# Antibody mutations at the surface of a bacterial SHSP domain

Our target is a bacterial SHSP domain-containing protein.

Target sequence: MEEQVRRGFDALLEAHKTSASFRPAADLYETTQGLVLRLELAGMAPGDVSLTLTGRELVVRGRRRPPPPEGIRRFVHLEMAFGMFERSFSLPIPIDPQGVEACYLDGILEVHLPRKTPQTRTIPVNASPAGE

Starting antibody Fv, numbered sequentially along each chain: VH: EVQLVQSGAEVKKPGSSVKVSCKASGGTSRYVLFSWVRQAPGQGLEWMGGIISRNGATNYAQKFQGRVTITADESTSTAYMELSSLRSEDTAVYYCARRDLLKNSGPSWGQGTLVTVSS VL: NFMLTQPHSVSESPGKTVTISCTRSSGSVENAAVYWYQQRPGSAPTTVIYRSTKRPSGVPDRFSGSIDSSSNSASLTISGLKTEDEADYYCQSREVITSIRVFGGGTKLTVL

Predicted starting complex, target first:
Amino acid sequence: MEEQVRRGFDALLEAHKTSASFRPAADLYETTQGLVLRLELAGMAPGDVSLTLTGRELVVRGRRRPPPPEGIRRFVHLEMAFGMFERSFSLPIPIDPQGVEACYLDGILEVHLPRKTPQTRTIPVNASPAGE
Amino acid sequence: EVQLVQSGAEVKKPGSSVKVSCKASGGTSRYVLFSWVRQAPGQGLEWMGGIISRNGATNYAQKFQGRVTITADESTSTAYMELSSLRSEDTAVYYCARRDLLKNSGPSWGQGTLVTVSS
Amino acid sequence: NFMLTQPHSVSESPGKTVTISCTRSSGSVENAAVYWYQQRPGSAPTTVIYRSTKRPSGVPDRFSGSIDSSSNSASLTISGLKTEDEADYYCQSREVITSIRVFGGGTKLTVL
Repeated sequence: MEEQVRRGFDALLEAHKTSASFRPAADLYETTQGLVLRLELAGMAPGDVSLTLTGRELVVRGRRRPPPPEGIRRFVHLEMAFGMFERSFSLPIPIDPQGVEACYLDGILEVHLPRKTPQTRTIPVNASPAGE
Repeated sequence: EVQLVQSGAEVKKPGSSVKVSCKASGGTSRYVLFSWVRQAPGQGLEWMGGIISRNGATNYAQKFQGRVTITADESTSTAYMELSSLRSEDTAVYYCARRDLLKNSGPSWGQGTLVTVSS
Repeated sequence: NFMLTQPHSVSESPGKTVTISCTRSSGSVENAAVYWYQQRPGSAPTTVIYRSTKRPSGVPDRFSGSIDSSSNSASLTISGLKTEDEADYYCQSREVITSIRVFGGGTKLTVL
């Protein structure tokens, strides 16, 4: 009897998981220093998010976990999306991956993506032949 | 360039707390990372945690979680580190470092604050 | 978390070149900046390399930084060694999303 109730909860959670995909809202904007990405990731634990930069593509992956089943007697209302997500962004400018910074506060992930500085070539100037 | 001036040396008893300040001058950015780093006598550098001044986001090394509190006052360009339940092992020089996250340059370092914990 | 491993000490003669390694235990060195700090005895650290390869203003061009993806390591190279380069050198890197930062154990450079 308890096992049938547990299996019923698991099946309901799984059905909700497959019908309610988690796709966090995002803004991407350009500043003088590069790009800023902001994602709405409320309720996620630190470290549940990964960020991958490959060329001009930024991929943010993560998982928002449902509430632990212990102590749940029934679902009265179930609308929050949970589970794995992946958001991909085409970057309009080249980014230096060595300068990427991220901050997660109050359910917002803010990622700063610094503009890749073009390689500066030093053009030799003719040194006067001092002492020549 | 940004200069960081830290509060003066302190002598503390075990079980007490210390609060070290770090004031930045010459910087105009509001999006900065203040980091706190300590160095026990004869030892290497150890990262304790940091704060992003604009929004107050903090991160702490697990070793110090629960004992360290890092704050910032954006209006005065000052960061603070408070370490509680002091032990003799906490005797160290405490450094602040400040990095402008928008300019994407390397950090500037404060002069260090010696905290001595002895009975 | 990850670790950064440096040699405990290195030595070399004035005018020569030394390379100090910094090996990252997990996560790619390509995806997170490596910083290098110089600390002379009794002094605060100063930054000699930021973002793995860049020099702050005022740092001589004989200091250079590089990364090697195949060994998952960063290197600080000091050419034309001077006696004033004698110091402890630390690498630092981070986990980008969590903002956790880690120092290497430090390398004592002796210029003989």

The structures and binding effects we discuss are all computed predictions, not laboratory measurements.

## Heavy I52V

We begin with heavy I52V, which leaves predicted binding unchanged. In CDR-H2, Ile52 rests against target Cys103. Valine, one carbon shorter, only grazes it, and heavy Ala57 loses contact with target Leu105. That packing seems dispensable here, and the starting design remains the running best.

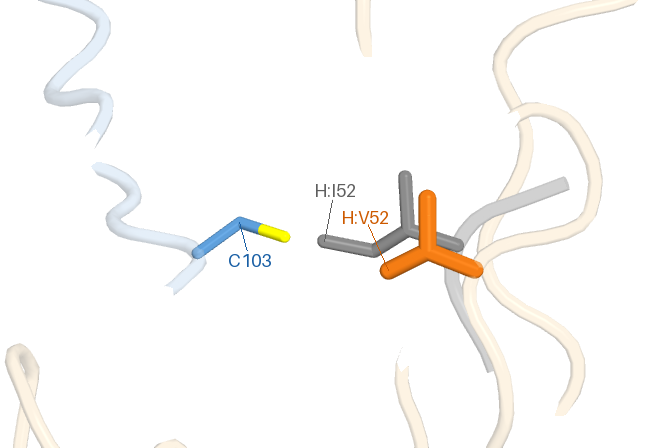
Heavy I52V beside target Cys103, with the old side chain gray, the new one orange and target residues blue. Dashes in these pictures mark polar contacts in a single prediction; the text follows the consensus of the predictions, so the two can differ.

## Heavy L102S + light R94S

With heavy L102S + light R94S, predicted binding is about the same. In CDR-H3, serine scarcely reaches target Gln33, where leucine packed. In CDR-L3, losing Arg94 removes a hydrogen bond to the target Val100 backbone and a salt bridge to target Glu101. The contacts don't explain why this costs so little. We keep neither mutation.

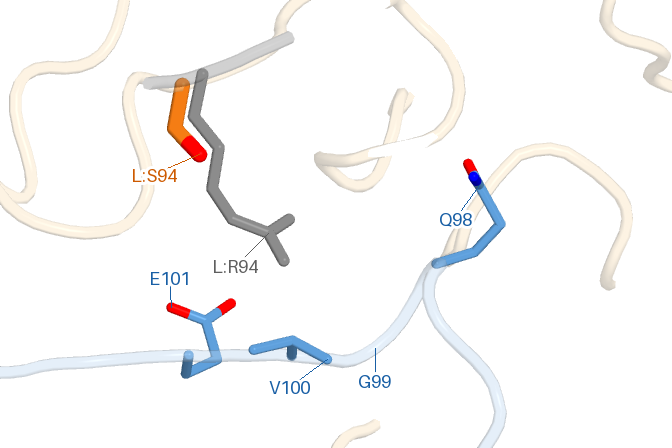
Light R94S near target Gln98, Gly99, Val100 and Glu101.

## Heavy R99N + L101K

Heavy R99N + L101K is also neutral for predicted binding and is set aside. Within CDR-H3, Asn99 gives up arginine's salt bridge to target Glu101, while Lys101 forms one and preserves leucine's packing there. One positive charge may simply be standing in for another.

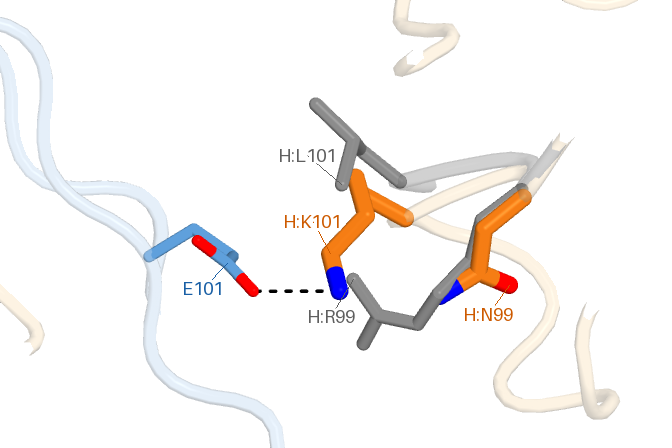
Heavy R99N + L101K around target Glu101, with the old binder laid onto the new pose.

## Heavy R54Y

Predicted binding holds steady with heavy R54Y. Arg54 in CDR-H2 has no stable partner, and tyrosine merely brushes target Glu110. Elsewhere, light Lys54 gains a salt bridge to target Asp96, without evident benefit. The running best stands.

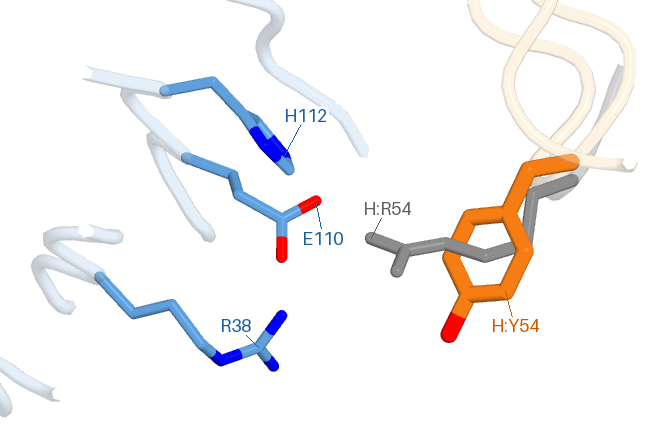
Heavy R54Y with target Arg38, Glu110 and His112.

## Heavy N55F

Heavy N55F is predicted to impair binding, so we retain asparagine. This CDR-H2 residue lies against target Leu105, which might seem an inviting neighbor for phenylalanine. Yet the mutant cannot be placed reliably on the target. The ring may be too bulky, though we have no new contacts to confirm that.

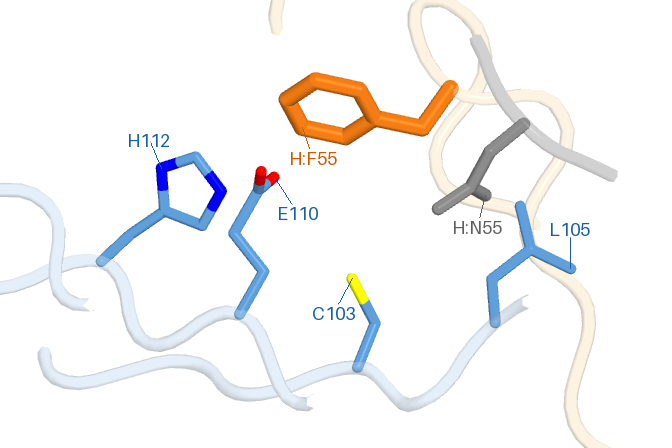
Heavy N55F near target Cys103, Leu105, Glu110 and His112.

## Light S52E

Light S52E reduces predicted binding and is dropped. Ser52 in CDR-L2 nestles against target Gln98 and hydrogen bonds to it. With glutamate, the binding geometry becomes uncertain. A longer side chain may not fit this close polar contact.

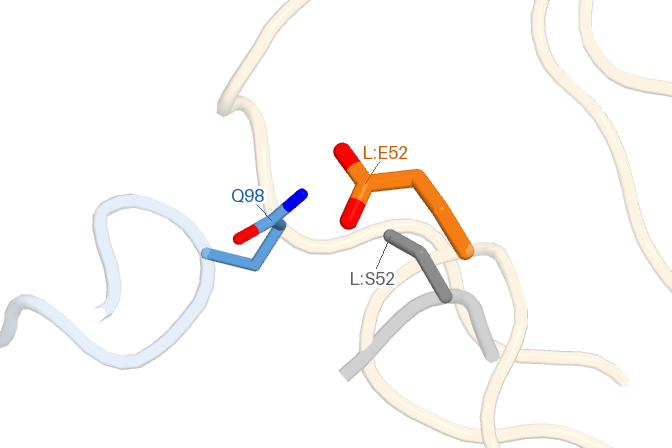
Light S52E beside target Gln98.

## Light R94Y

With light R94Y, predicted binding is improved. Tyrosine keeps the hydrogen bond to the target Val100 backbone and replaces the salt bridge to target Glu101 with packing. Light Arg51, meanwhile, loses its packing on target Gln98 and Gly99.

Recall that the mutant carrying serine here also tolerates losing the charge. The salt bridge therefore looks optional, and a rigid ring with a hydroxyl may suit this surface better. This mutant becomes the running best.

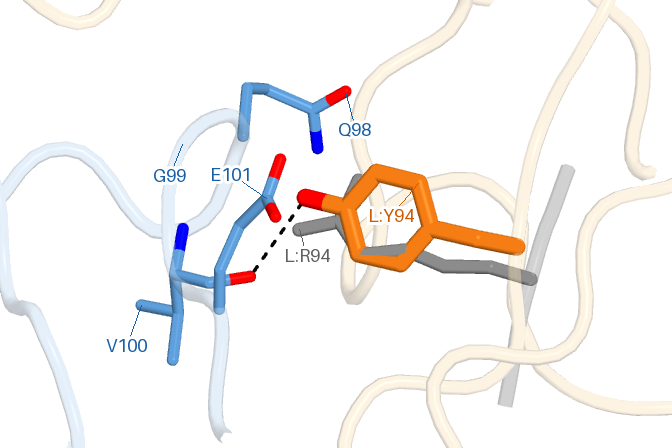
Light R94Y alongside target Gln98, Gly99, Val100 and Glu101.

## Light S52M

Light S52M greatly reduces predicted binding. Methionine lacks the hydroxyl that serine offers target Gln98, and no dependable arrangement of the complex emerges. Since both charged and nonpolar replacements do poorly, length or the missing hydroxyl is a likelier cause than charge alone. Serine stays.

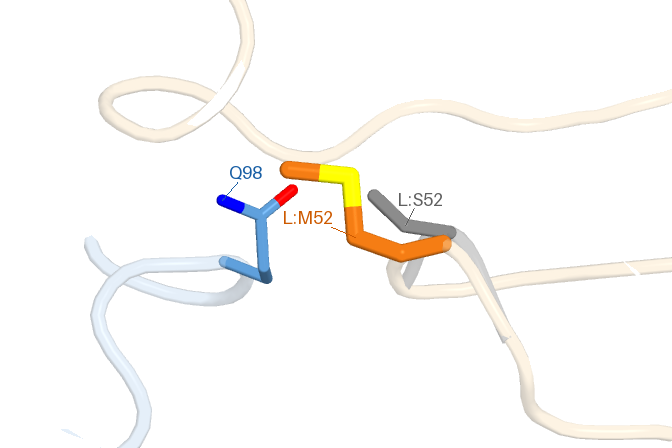
Light S52M by target Gln98, with the mutant laid onto the earlier design's pose.

## Light V96I

For light V96I, predicted binding is essentially unchanged. Either side chain at this CDR-L3 position sits against target Val100 and Glu101. The mutant adds a main-chain hydrogen bond with target Ala102, apparently worth little, so we continue with valine.

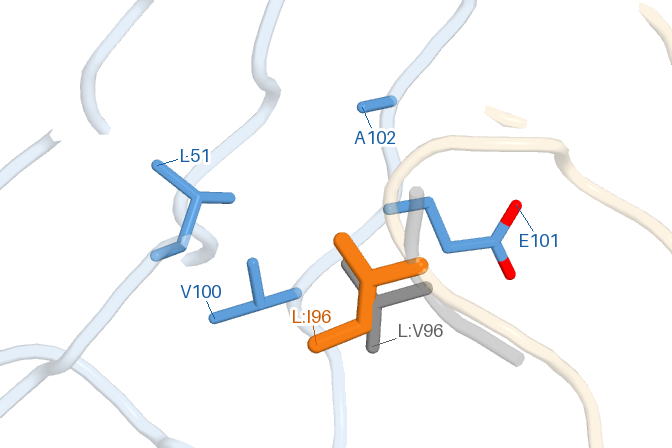
Light V96I among target Leu51, Val100, Glu101 and Ala102.

## Heavy I52T

Heavy I52T is predicted to improve binding greatly. Threonine packs against target Cys103 as isoleucine does, and the contact changes lie elsewhere. Heavy Tyr31 now reaches target Val36, and heavy Leu101 and Leu102 meet target His112, although heavy Asn104 loses a hydrogen bond to the target Gly99 backbone.

Valine is similar in size and brings no gain, so shrinking the side chain seems insufficient. Perhaps the hydroxyl helps the heavy-chain loops settle differently. We carry this mutation forward.

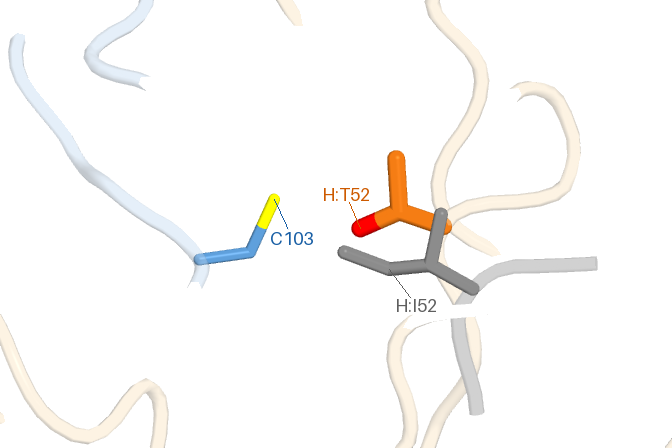
Heavy I52T next to target Cys103.

## Heavy A57Y

Predicted binding falls sharply with heavy A57Y. In CDR-H2, alanine fits against target Cys103 and Leu105, whereas tyrosine touches target Cys103 and Tyr104. Heavy Tyr31, Thr52 and Leu101 lose their packing on target Val36, Cys103 and Glu101, respectively. New contacts, including a salt bridge from heavy Arg54 to target Glu110, do not compensate. The ring probably displaces its neighbors, and we keep alanine.

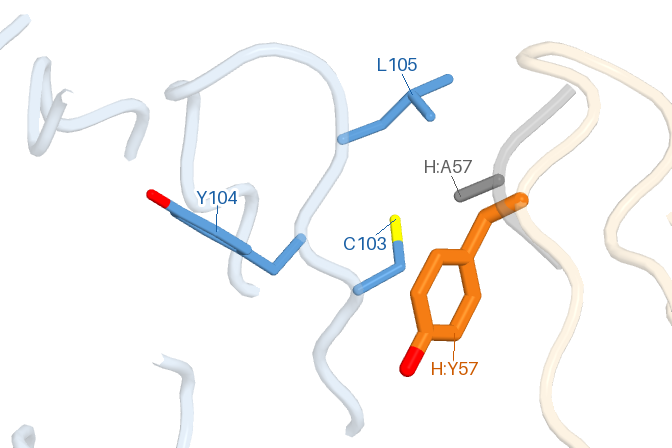
Heavy A57Y with target Cys103, Tyr104 and Leu105.

## Heavy K103D

Heavy K103D makes no appreciable difference to predicted binding. Lysine and aspartate both lean on target Gln33 from CDR-H3, suggesting that charge matters little here. Light Ala33 gains a backbone hydrogen bond with target Gln98, while losses include heavy Asn104's hydrogen bond to target Thr117. We stay with lysine.

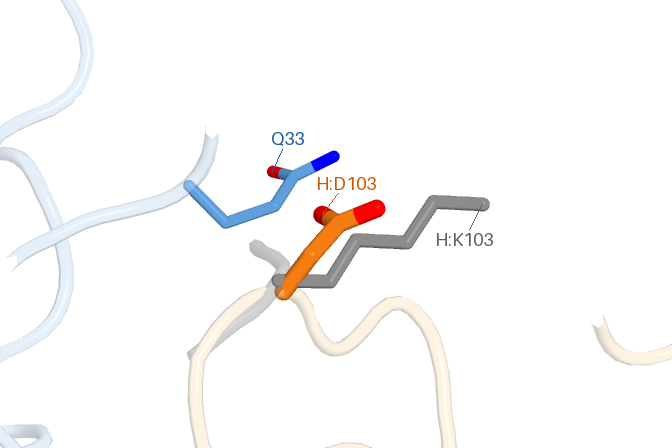
Heavy K103D beside target Gln33.

## Heavy R54H + R99H

Heavy R54H + R99H improves predicted binding. Heavy His54 hydrogen bonds to target Glu110, where arginine had no lasting contact, and heavy His99 trades a salt bridge to target Glu101 for a hydrogen bond. Light Ser99 also gains a hydrogen bond to that glutamate, as light Val96 stops packing on it.

Compact histidines may suit these acidic residues better than long, flexible arginines, but we cannot credit either mutation alone. Both enter the running best.

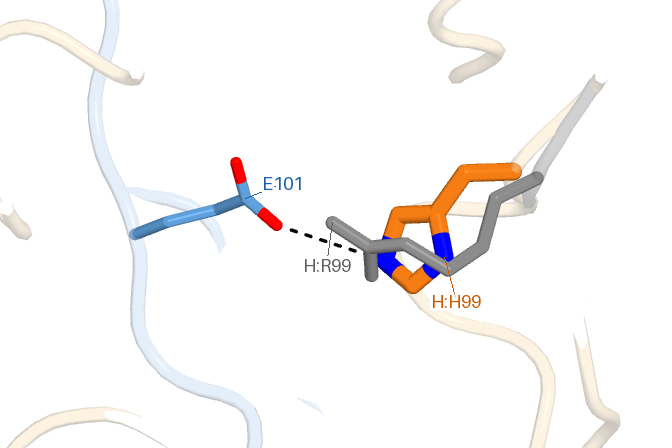
Heavy R99H next to target Glu101.

## Heavy L102G

Predicted binding is reduced by heavy L102G. By now, heavy Leu102 packs against target Gln33, His112 and Leu113, whereas glycine only skims target Gln33 and Pro114. Heavy Tyr31 also loses target Val36. Serine may have been tolerated in the earlier paired mutant because leucine then packed only on target Gln33. Leucine stays.

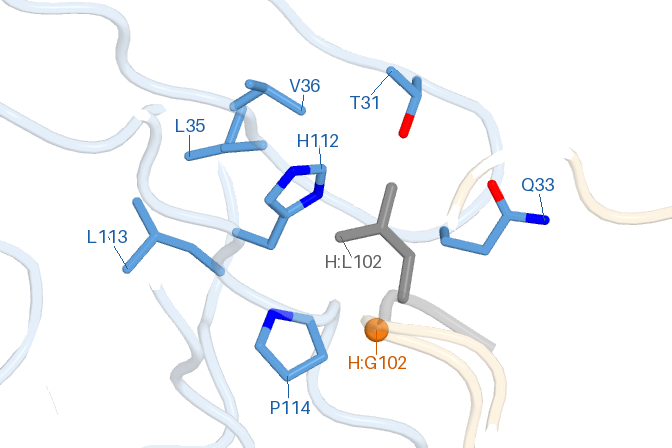
Heavy L102G amid target residues including Gln33, His112, Leu113 and Pro114.

## Heavy L102I

Heavy L102I is predicted to impair binding severely and is discarded. Isoleucine retains target Gln33 but loses His112 and Leu113, and heavy Tyr31 no longer packs on target Val36 or His112. Despite some gains elsewhere, it costs more than glycine does. Branching next to the backbone may disturb the surrounding fit, so shape seems to matter beyond hydrophobicity.

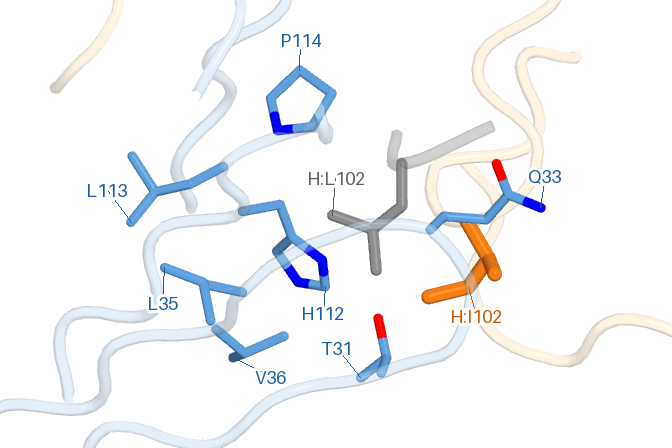
Heavy L102I amid target residues including Gln33, Val36, His112 and Leu113.

## Light R101L

With light R101L, predicted binding is strongly reduced. Arg101 in CDR-L3 forms a salt bridge to target Glu101, which leucine cannot do, and the mutant's position on the target is left unresolved. The glutamate likely needs a positive partner here, so we keep arginine.

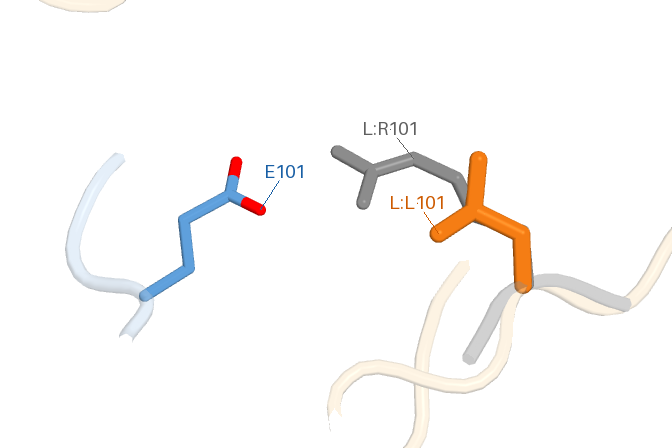
Light R101L by target Glu101, with the mutant laid onto the earlier design's pose.

## Light N31M + R101K

Light N31M + R101K leaves predicted binding about level. In CDR-L1, both asparagine and methionine make only glancing contact around target Pro97 and Gln98. Light Lys101 preserves the salt bridge to target Glu101, although heavy His99 loses its hydrogen bond there. This fits a need for positive charge, though the pairing prevents a clean test. Neither mutation is carried forward.

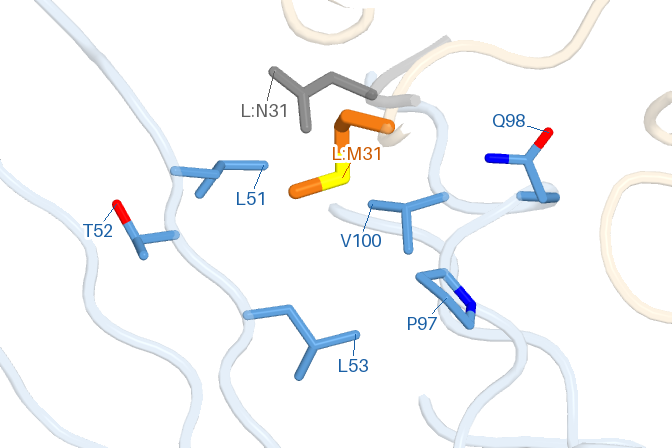
Light N31M near target residues including Leu51, Pro97, Gln98 and Val100.

## What this target wants from a binder

Our overall best carries heavy I52T + R54H + R99H and light R94Y. Its predicted binding is greatly improved over the start, and its interface is modelled with confidence.

Final sequence: VH: EVQLVQSGAEVKKPGSSVKVSCKASGGTSRYVLFSWVRQAPGQGLEWMGGITSHNGATNYAQKFQGRVTITADESTSTAYMELSSLRSEDTAVYYCARHDLLKNSGPSWGQGTLVTVSS VL: NFMLTQPHSVSESPGKTVTISCTRSSGSVENAAVYWYQQRPGSAPTTVIYRSTKRPSGVPDRFSGSIDSSSNSASLTISGLKTEDEADYYCQSYEVITSIRVFGGGTKLTVL

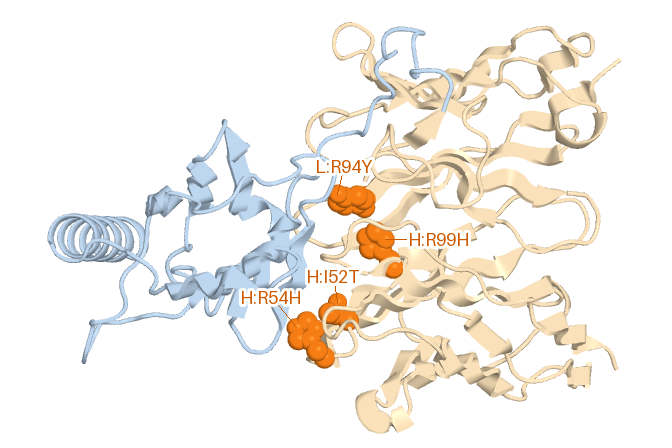
The final complex, with the target pale blue, the binder pale orange and side chains that differ from the start as orange spheres.

Around target Glu101, the predictions favor a positive charge at light 101, tyrosine at light 94, and hydrogen bonds from heavy His99 and light Ser99. Heavy His99 is favored together with heavy His54, which serves target Glu110.

Along target Cys103 and Leu105, they favor small side chains: threonine at heavy 52 and alanine at heavy 57. Target His112 takes packing from heavy Tyr31, Leu101 and Leu102, with leucine's shape preferred at 102.

Target Gln98 is best matched by a small hydroxyl at light 52. Light Arg51 and Lys54 pair with target Asp96, and light Ile97 covers target Pro46, Val49 and Leu51, though these three binder positions remain untested.

The predictions argue against aromatic bulk at heavy 55 or 57, long side chains at light 52, glycine or isoleucine at heavy 102, and removing the charge at light 101.